# A Nanobody on a DUF814 Domain: Reading the Interface Swap by Swap

## The target and its site

The target is a DUF814 domain-containing protein from the Bacteroidota/Chlorobiota group of bacteria; the sequence shown may be one domain of it. DUF stands for "domain of unknown function".

Target sequence: METKDKEISEKFRKFEIDSGWTVYVGKNSENNDELTFRFAKPQDYWFHIRGASGSHTVLKGNQNITPPKDIIKKAASIAAYYSSQRNAKYVPVAFTQRKYVRKPKGANPGAVSVSKEEVVMVEPGLPKGEPTE

The binder is a nanobody, a single antibody domain that meets its target mainly through three loops, CDR1, CDR2 and CDR3. Residues are numbered sequentially along each chain.

Starting nanobody: QVQLVESGGGLVQAGGSLRLSCAASGITYPILSMAWYRQDPGKQRALVARILINGSTNYDDSVKGRFTISRDNAKNTVHLQMNSLKPEDTAVYYCNADERWNFEIYWGQGTQVTVSS

Computed backbone of the complex, before any changes:
Amino acid sequence: METKDKEISEKFRKFEIDSGWTVYVGKNSENNDELTFRFAKPQDYWFHIRGASGSHTVLKGNQNITPPKDIIKKAASIAAYYSSQRNAKYVPVAFTQRKYVRKPKGANPGAVSVSKEEVVMVEPGLPKGEPTE
Amino acid sequence: QVQLVESGGGLVQAGGSLRLSCAASGITYPILSMAWYRQDPGKQRALVARILINGSTNYDDSVKGRFTISRDNAKNTVHLQMNSLKPEDTAVYYCNADERWNFEIYWGQGTQVTVSS
Repeated sequence: METKDKEISEKFRKFEIDSGWTVYVGKNSENNDELTFRFAKPQDYWFHIRGASGSHTVLKGNQNITPPKDIIKKAASIAAYYSSQRNAKYVPVAFTQRKYVRKPKGANPGAVSVSKEEVVMVEPGLPKGEPTE
Repeated sequence: QVQLVESGGGLVQAGGSLRLSCAASGITYPILSMAWYRQDPGKQRALVARILINGSTNYDDSVKGRFTISRDNAKNTVHLQMNSLKPEDTAVYYCNADERWNFEIYWGQGTQVTVSS
């Protein structure tokens, strides 16, 4: 447990946003791929900013249920914070289930395509009391 | 490969208007978002206005009420109507586009807007 938690914290940022919901963010292009294709499960929600560069973000829940809209917006705000648009007031964030995210053949680390997506407009930000880094 | 070509920049007196246009070619998938950014010397490009395929828009606070972004999805063209121009609006303006299904970002070459006092 402690060794796995150390590996996770070295590769991913972790945010507890409500009981049963946890957000993970990749720390680099390779960690983004590992987050998306090895750590996330097919039903987990995946987030990435639209129109700018950013990290991969995964929302995990304990129940395999559809996240409420307010949870989606909180995860999207974290994704926007870890993007080149972190200081913007209002940004588009794409989200979908991990099962709709693909790694194209020969794509660089962190590069993906999706077969299904929704977009939510959010203000970049972290959960209350979290470090800004 | 997607190419973006801006037009409509130029020199205008304060209080005047310009209309910027940007046409996209080489499109494989529908363009999800199109945007206008500005760049001041020595600074990073900053968002001016964005419009999504569903018509949703957002604007930098400094241009709200003066600038209007619009798009023609059939022609893959975005416009920025710039009214009540001020000298501080002087910058190089860049068109930006983002294709659905991938996260590649495409930029135009930029068009100069100069507002004289």

The site mixes strands and loops. Its strands offer greasy or aromatic surface, including Trp46, Pro92, Val119 and Met121. Its loops offer the small residues Gly51 and Ala52, and two positive charges, Arg50 and Lys89. Both chains have an Arg50, so the owner is always named.

In the starting model, the binder's Asp98 forms a salt bridge with the target's Arg50, Phe103 sits among Trp46, His48 and Ala94, and Ile105 lies on Gly51 and Ala52. The binder's Arg50 and Leu52 both rest on Pro92. Structures and outcomes alike come from computer modelling; nothing here is measured at the bench.

## CDR2 and CDR1, at positions 50 and 33

What happens when the binder's own arginine in CDR2 becomes a greasy residue, Arg50→Ile?

The variant is predicted to bind much more weakly, so the starting design remains the current lead. There, the binder's Arg50 packs against the target's Pro92. With isoleucine the model finds no binding pose it trusts, so there are no new contacts to read. Isoleucine could in principle pack against a proline, so the old contact alone does not explain the loss.

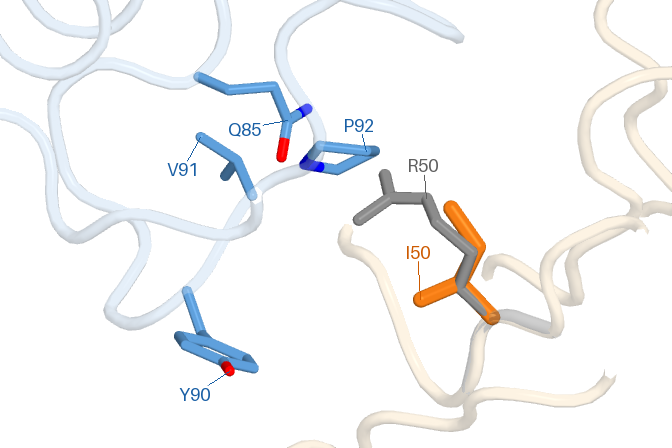
Arg50→Ile in close-up, laid onto the earlier design's pose, with the old side chain gray, the new one orange and the target's Gln85, Tyr90, Val91 and Pro92 blue. Here and below, any dashes link polar atoms that lie close in one sampled model; the text counts only contacts that most of the models share.

In CDR1, position 33 holds a small, polar serine. What does the longer, greasier side chain of Ser33→Met do?

This design is predicted to bind more tightly, and it becomes the current lead. Ser33 only grazes the target's Gly51, while Met33 packs against it properly, probably because methionine has more nonpolar surface to offer. Nearby, the binder's Arg50 gains a hydrogen bond to the backbone of Tyr90, and Asn58 loses its own bond to that same backbone.

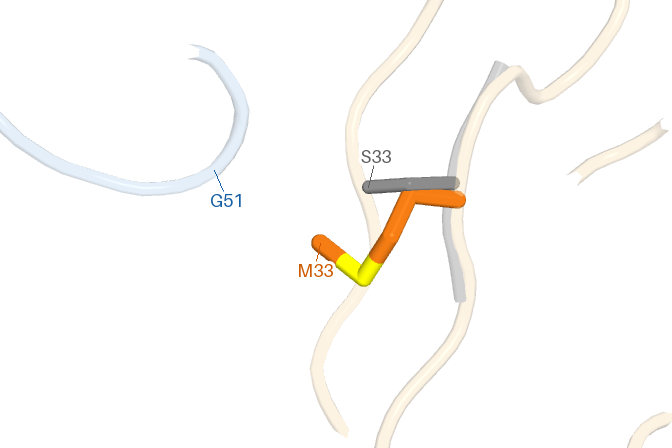
Ser33→Met in close-up, with the target's Gly51.

## Around Gly51 and Met121

Position 105, in CDR3, carries an isoleucine. Can a negative charge serve there instead, as in Ile105→Asp?

It is predicted to bind much more weakly, and the current lead keeps Ile105. That isoleucine packs on the target's Gly51 and Ala52; with aspartate, no reliable pose emerges. A charged side chain is likely a poor substitute for a greasy one against this small, mostly nonpolar patch.

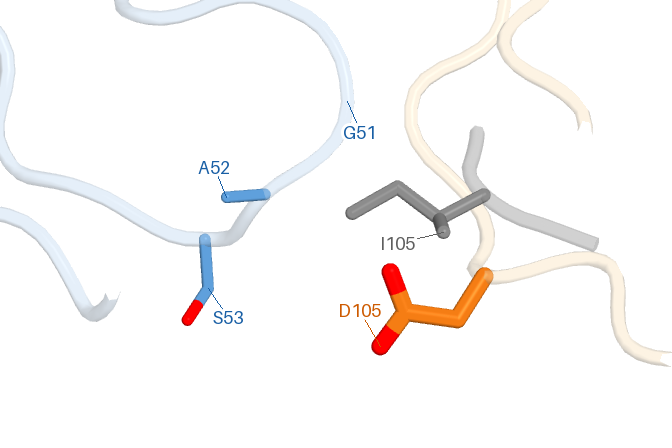
Ile105→Asp in close-up, laid onto the earlier design's pose, with the target's Gly51, Ala52 and Ser53.

Position 58, in CDR2, is a polar asparagine. Does a greasy side chain, Asn58→Leu, improve on it?

The swap is predicted to bind much more weakly, so Asn58 stays. In the current lead it makes only glancing contact with the target's Tyr90 and Met121, and the leucine version yields no dependable pose. The contacts do not explain so large a drop, since leucine might be expected to suit a methionine.

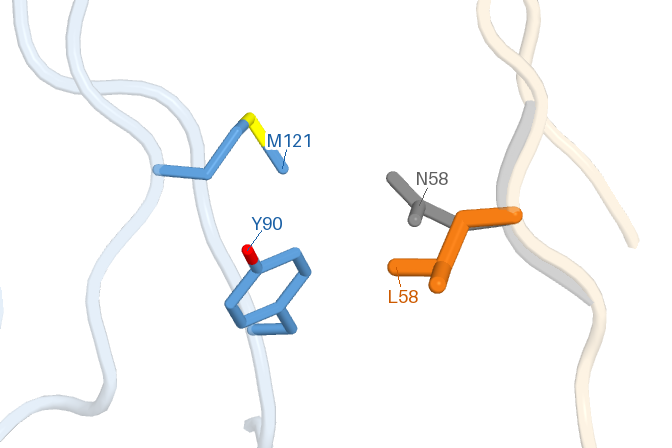
Asn58→Leu in close-up, laid onto the earlier design's pose, with the target's Tyr90 and Met121.

The next round changes all three loops at once: Met33→Ile, Asn58→Glu and Ile105→Phe. How does the combination fare?

It is predicted to bind more tightly, and all three swaps enter the current lead. Ile33 leaves Gly51 and packs on the target's Arg50 and Pro92. Glu58 packs on Met121, which Asn58 only brushed. Phe105 covers Gly51 and Ala52 as isoleucine did, perhaps with more surface from its ring. There are costs too: Tyr37 loses a hydrogen bond to Gln85, and the backbone of Asn102 loses one to the target's Arg50. Because the swaps arrive together, none can claim the gain.

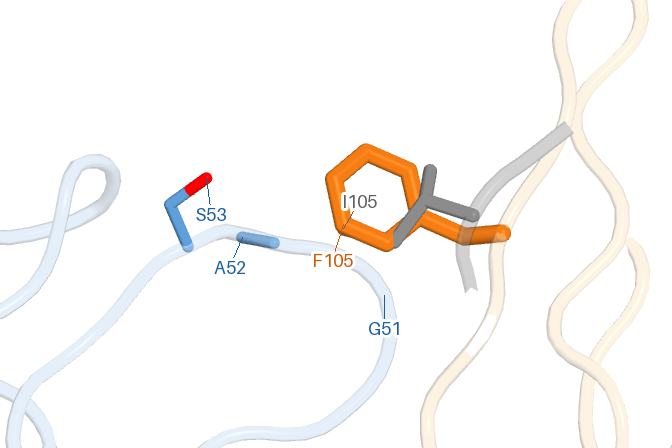
Ile105→Phe in close-up, with the target's Gly51, Ala52 and Ser53.

## The CDR3 aspartate and its neighbours

Three CDR3 residues now change together: Asp98→Trp, Trp101→Asn and Phe105→Met. Does the loop tolerate it?

The trio is predicted to bind much more weakly, and none of it is kept. In the current lead, Asp98 pairs its charge with the target's Arg50 and hydrogen-bonds to the backbone of Gly51. Trp101 packs along Val114 to Glu117 and makes backbone hydrogen bonds to Val114 and Glu117, while Phe105 covers Gly51 and Ala52. The variant has no trustworthy pose. Losing the negative charge opposite an arginine is a likely contributor, but the round cannot separate the three.

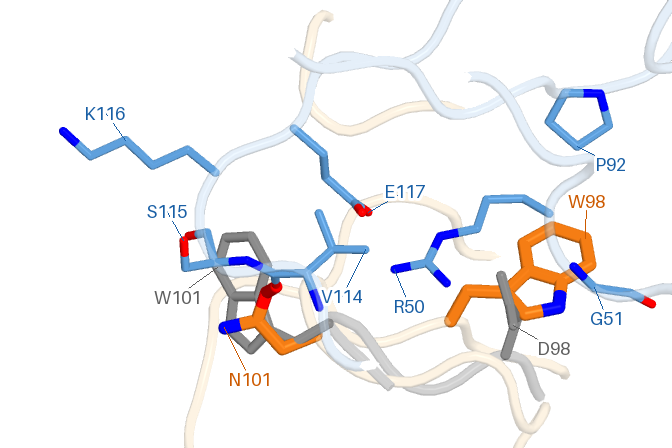
Asp98→Trp and Trp101→Asn in close-up, with target residues including Arg50, Gly51, Val114 and Glu117.

What if position 98 takes a different aromatic residue while two other positions change more gently: Glu58→Asp, Asp98→Tyr and Phe103→Leu?

This version is also predicted to bind much more weakly, so the current lead stands. Glu58 had packed on Met121, Asp98 had held the target's Arg50 and Gly51, and Phe103 had nestled among Trp46, His48, Arg50, Ala94 and Val114. No convincing pose replaces them. Tyrosine carries no negative charge to offer the target's arginine, which may matter here, though blame cannot be assigned to one swap.

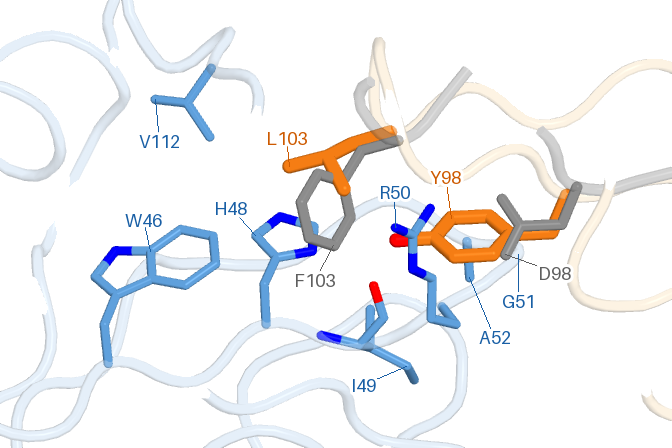
Asp98→Tyr and Phe103→Leu in close-up, laid onto the earlier design's pose, with target residues including Trp46, His48, Arg50 and Gly51.

## CDR2 and CDR1 beside Pro92

The binder's surroundings have changed since Arg50→Ile was first tried. Does the same single swap behave differently in the current lead?

No: it is again predicted to bind much more weakly, and the arginine stays. The binder's Arg50 now hydrogen-bonds to the backbone of Tyr90 as well as packing on Pro92. Isoleucine's side chain cannot make that bond, which may contribute. Still, the model settles on no pose, so the loss is only partly accounted for.

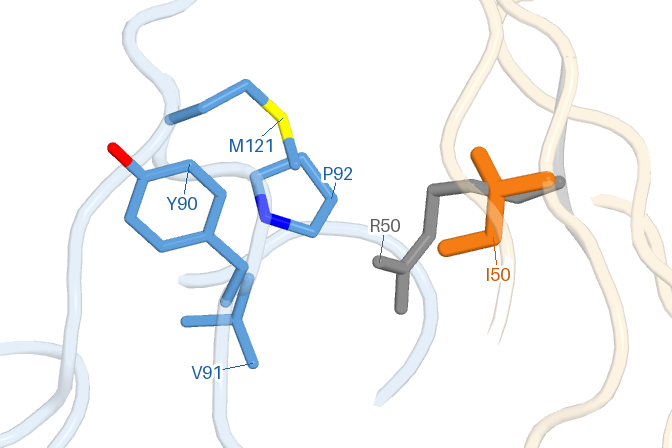
Arg50→Ile in close-up, laid onto the earlier design's pose, with the target's Tyr90, Val91, Pro92 and Met121.

Now the same swap comes with a partner in CDR1: Leu32→Asn together with Arg50→Ile. Does the company matter?

The pair is predicted to bind more tightly and becomes the current lead. Ile50 packs on Pro92 and Met121, where a greasy side chain plausibly fits, and the arginine's bond to Tyr90 is gone. Asn32 merely skims the target's Arg50 and Glu117, whereas Leu32 had packed on Arg50 and Val119. Elsewhere, Asp60 takes over from Asp61 in the salt bridge with Lys89, Asn96 gains a hydrogen bond to the backbone of Gly51, and the backbone of Asn102 bonds to the target's Arg50 again. Trp101 gives up its packing on Val114 and Lys116.

Since Arg50→Ile alone fails in the previous lead, it evidently needs Leu32→Asn beside it. Leu32→Asn is never tested alone, and the contacts do not show why the two cooperate.

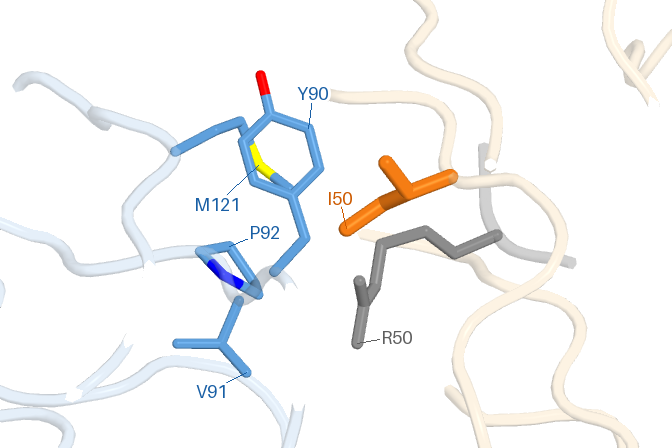
Arg50→Ile in close-up, with the target's Tyr90, Val91, Pro92 and Met121.

## CDR3 against the Arg50 loop and the neighbouring strands

Can CDR3 trade its charge for an aromatic ring and its two rings for small greasy residues, through Asp98→Trp, Trp101→Val and Phe105→Val?

The result is predicted to bind much more weakly, and the current lead is unchanged. At stake are Asp98's salt bridge and hydrogen bond, Trp101's packing on Ser115, and Phe105's cover over Gly51, Ala52 and Ser53. No solid pose survives. Valine is much smaller than either aromatic residue, so lost surface may add to the lost charge, but the effects cannot be told apart.

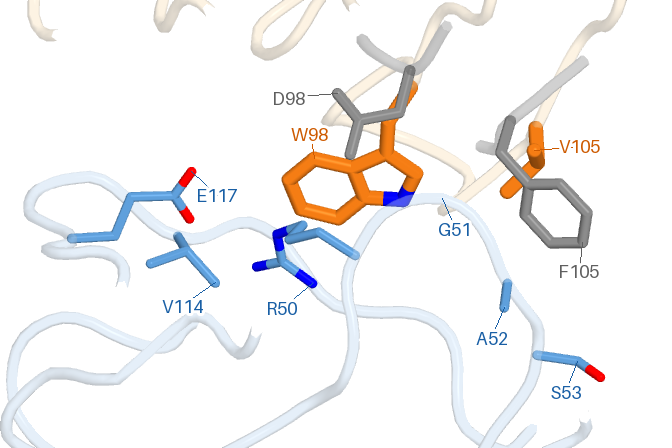
Asp98→Trp and Phe105→Val in close-up, with target residues including Arg50, Gly51, Ala52 and Val114.

Suppose Asp98 is left alone and three greasy positions change instead: Leu52→Trp, Phe103→Tyr and Phe105→Leu. Is that safer?

It is not; the variant is predicted to bind much more weakly and is dropped. Leu52 had packed on Val119, Phe103 on a group running from Trp46 to Val114, and Phe105 on Gly51 through Ser53. The model offers no firm pose in exchange. Tyrosine's added hydroxyl may sit badly where phenylalanine is mostly buried in contacts, but any of the three swaps could be responsible.

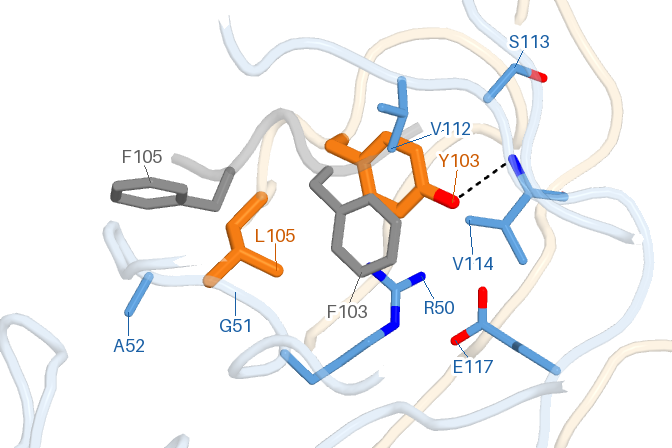
Phe103→Tyr and Phe105→Leu in close-up, with target residues including Arg50, Gly51, Ala52 and Val112.

Here position 98 changes by itself, to a greasy side chain of moderate size: Asp98→Met. How much does the charge count?

The swap is predicted to bind much more weakly, so Asp98 stays. This time there is a pose to inspect. Met98 still packs on the target's Arg50 and Gly51, but the salt bridge and the side-chain hydrogen bond are gone. Ile33 also loses Pro92, Glu58 loses Tyr90, and Asn96 loses its bond to Gly51. With packing kept and charge removed, the polar contacts look like the part that matters.

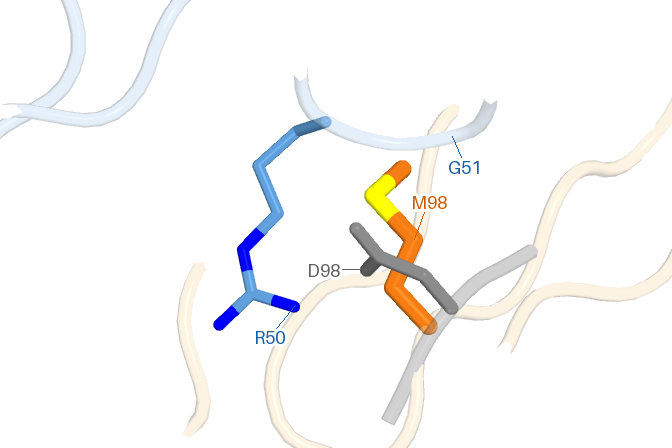
Asp98→Met in close-up, with the target's Arg50 and Gly51.

If charge matters, is a longer acid just as good? This round pairs Asp98→Glu with Asn32→Gly in CDR1.

The pair is predicted to bind much more weakly, and neither swap is kept. Glu98 retains the salt bridge with the target's Arg50 but loses the packing and the hydrogen bond at Gly51, while Gly32 makes no lasting contact. The whole pose shifts: Leu47 now packs on Pro92 and Met121 and Gln44 on Asn87, while Asp60 loses Lys89, Ile33 loses Pro92 and Glu58 loses Tyr90. Glutamate's extra length may suit the spot poorly, though the glycine could share the blame.

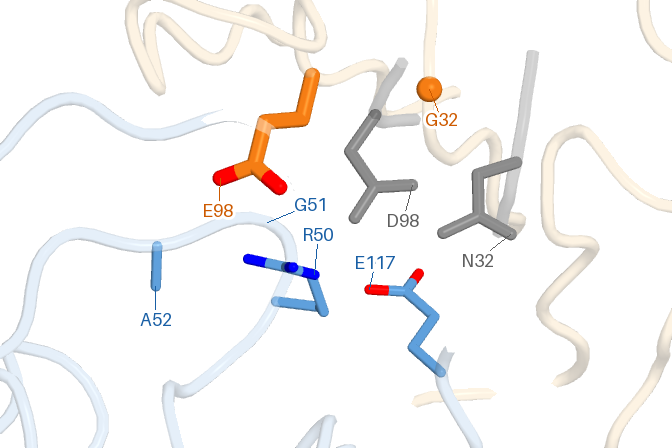
Asp98→Glu and Asn32→Gly in close-up, with the target's Arg50, Gly51, Ala52 and Glu117.

What follows from altering three CDR3 positions with Asp98→Ile, Asn102→Pro and Phe103→Lys?

This design is predicted to bind much more weakly, and the current lead holds. Asp98's charge pairing, the backbone hydrogen bond from Asn102 to the target's Arg50, and Phe103's broad packing all lack a credible replacement pose. Lysine puts a positive charge where an aromatic ring had touched the target's arginine, a likely source of repulsion, but the swaps cannot be separated.

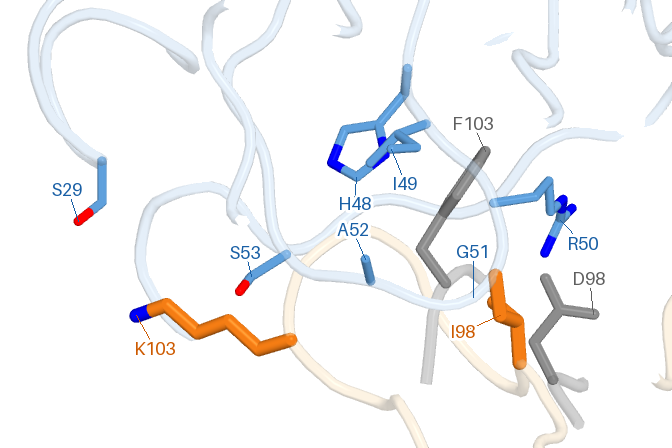
Asp98→Ile and Phe103→Lys in close-up, laid onto the earlier design's pose, with target residues including His48, Arg50, Gly51 and Ala52.

Position 105 now changes alone, from a large ring to a small polar residue: Phe105→Ser. Can a hydrogen bond make up for lost surface?

Apparently not: the variant is predicted to bind much more weakly. Ser105 does hydrogen-bond to the backbone of Gly51 and pack on it, but contact with Ala52 and Ser53 disappears. Asp60 also loses Lys89, Asn96 loses its bond to Gly51, and Asp98 no longer packs on Gly51. Serine is probably too small to cover this patch, so Phe105 remains.

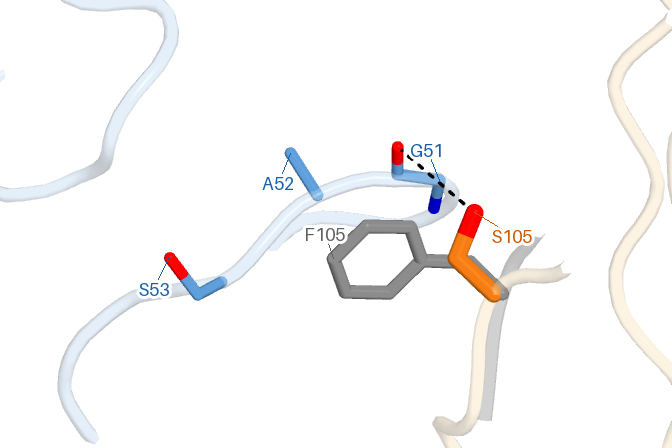
Phe105→Ser in close-up, with the target's Gly51, Ala52 and Ser53.

Next come two CDR3 positions with quite different roles, in Glu99→Tyr and Phe103→Ser. What do they do together?

They are predicted to bind much more weakly, so both original residues stay. Glu99 had contributed a backbone hydrogen bond to the target's Arg50; Tyr99 makes no stable contact. Phe103 had packed on Trp46, His48, Arg50, Ala94, Val112 and Val114; Ser103 just grazes Ala111. The pose moves, with Leu47 reaching Pro92 and Met121 and Trp101 reaching Pro104, while contacts from Ile33, Glu58 and Asp60 are lost. Serine offers far less surface than phenylalanine, a plausible cause, though Glu99→Tyr came with it.

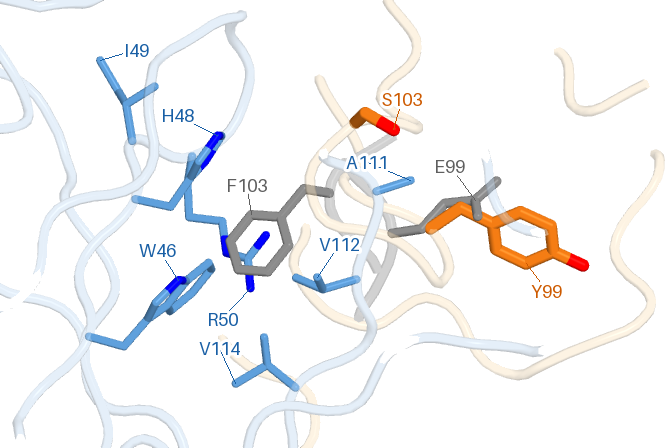
Phe103→Ser and Glu99→Tyr in close-up, with target residues including Trp46, His48, Arg50 and Val112.

## CDR1 beside Arg50 and Pro92

Ile33 packs on the target's Arg50 and Pro92. Would an aromatic residue that can also hydrogen-bond, Ile33→Tyr, do better?

It is predicted to bind much more weakly, and isoleucine stays. On paper Tyr33 does more: it packs on Arg50, Gly51 and Pro92, and hydrogen-bonds to the backbone of Arg50 and Gly51. Meanwhile Glu58 loses Tyr90 and Trp101 loses Ser115. Tyrosine's bulk may disturb its neighbours, but the local contacts do not explain a drop this large.

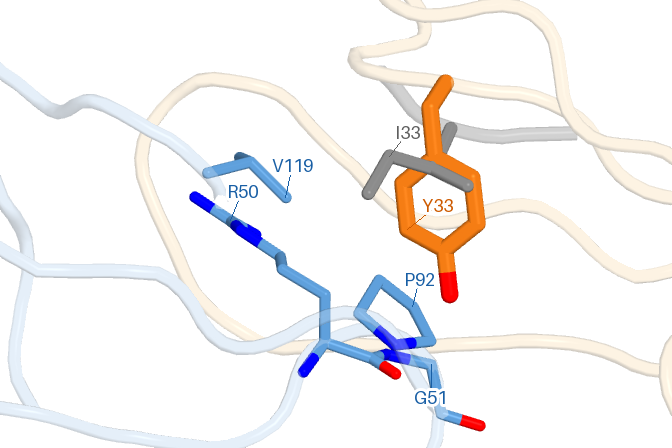
Ile33→Tyr in close-up, with the target's Arg50, Gly51, Pro92 and Val119.

## The assembled interface

The best design overall is the one completed by Leu32→Asn with Arg50→Ile. It also carries Ile33, Glu58 and Phe105, and is predicted to bind much more tightly than the starting nanobody, in a pose the model holds with confidence.

Final nanobody: QVQLVESGGGLVQAGGSLRLSCAASGITYPINIMAWYRQDPGKQRALVAIILINGSTEYDDSVKGRFTISRDNAKNTVHLQMNSLKPEDTAVYYCNADERWNFEFYWGQGTQVTVSS

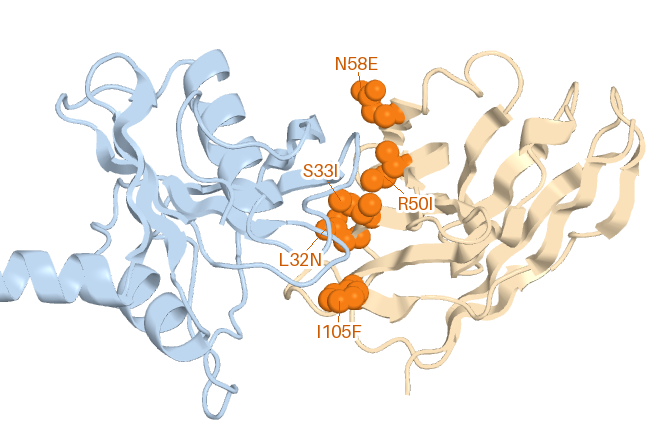
The whole final complex, with the target pale blue, the binder pale orange and the side chains that differ from the start shown as orange spheres.

## What this target wants from a binder

The predictions favor an aspartate at position 98, facing the target's Arg50 and Gly51. Methionine alone fails there, and glutamate fails alongside a second swap, so both the charge and the shorter side chain appear to matter.

At position 105 they favor a broad, greasy side chain over Gly51, Ala52 and Ser53. Aspartate and serine each fail alone; phenylalanine arrives in a successful group, so its edge over isoleucine is unproven. Phe103 and Trp101 are best left as they are, although every replacement tried there came with other swaps. Glu99 and Asn102 contribute through their backbones, and changes there were likewise tested only in company.

On the Pro92 and Met121 side, the predictions favor isoleucine at position 50, but only with Asn32 beside it. Position 33 prefers methionine to serine, and later holds isoleucine better than tyrosine. Position 58 rejects leucine and accepts glutamate as part of a group. Leu52, on Val119, is worth keeping, with the caution that its one replacement was never isolated.

Above all, avoid giving up the charge opposite the target's Arg50 or the greasy cover over Gly51 and Ala52. Be wary, too, of judging a swap by its own contacts: Tyr33 gains several and still fares worse, while Ile50 fails or succeeds depending on its company.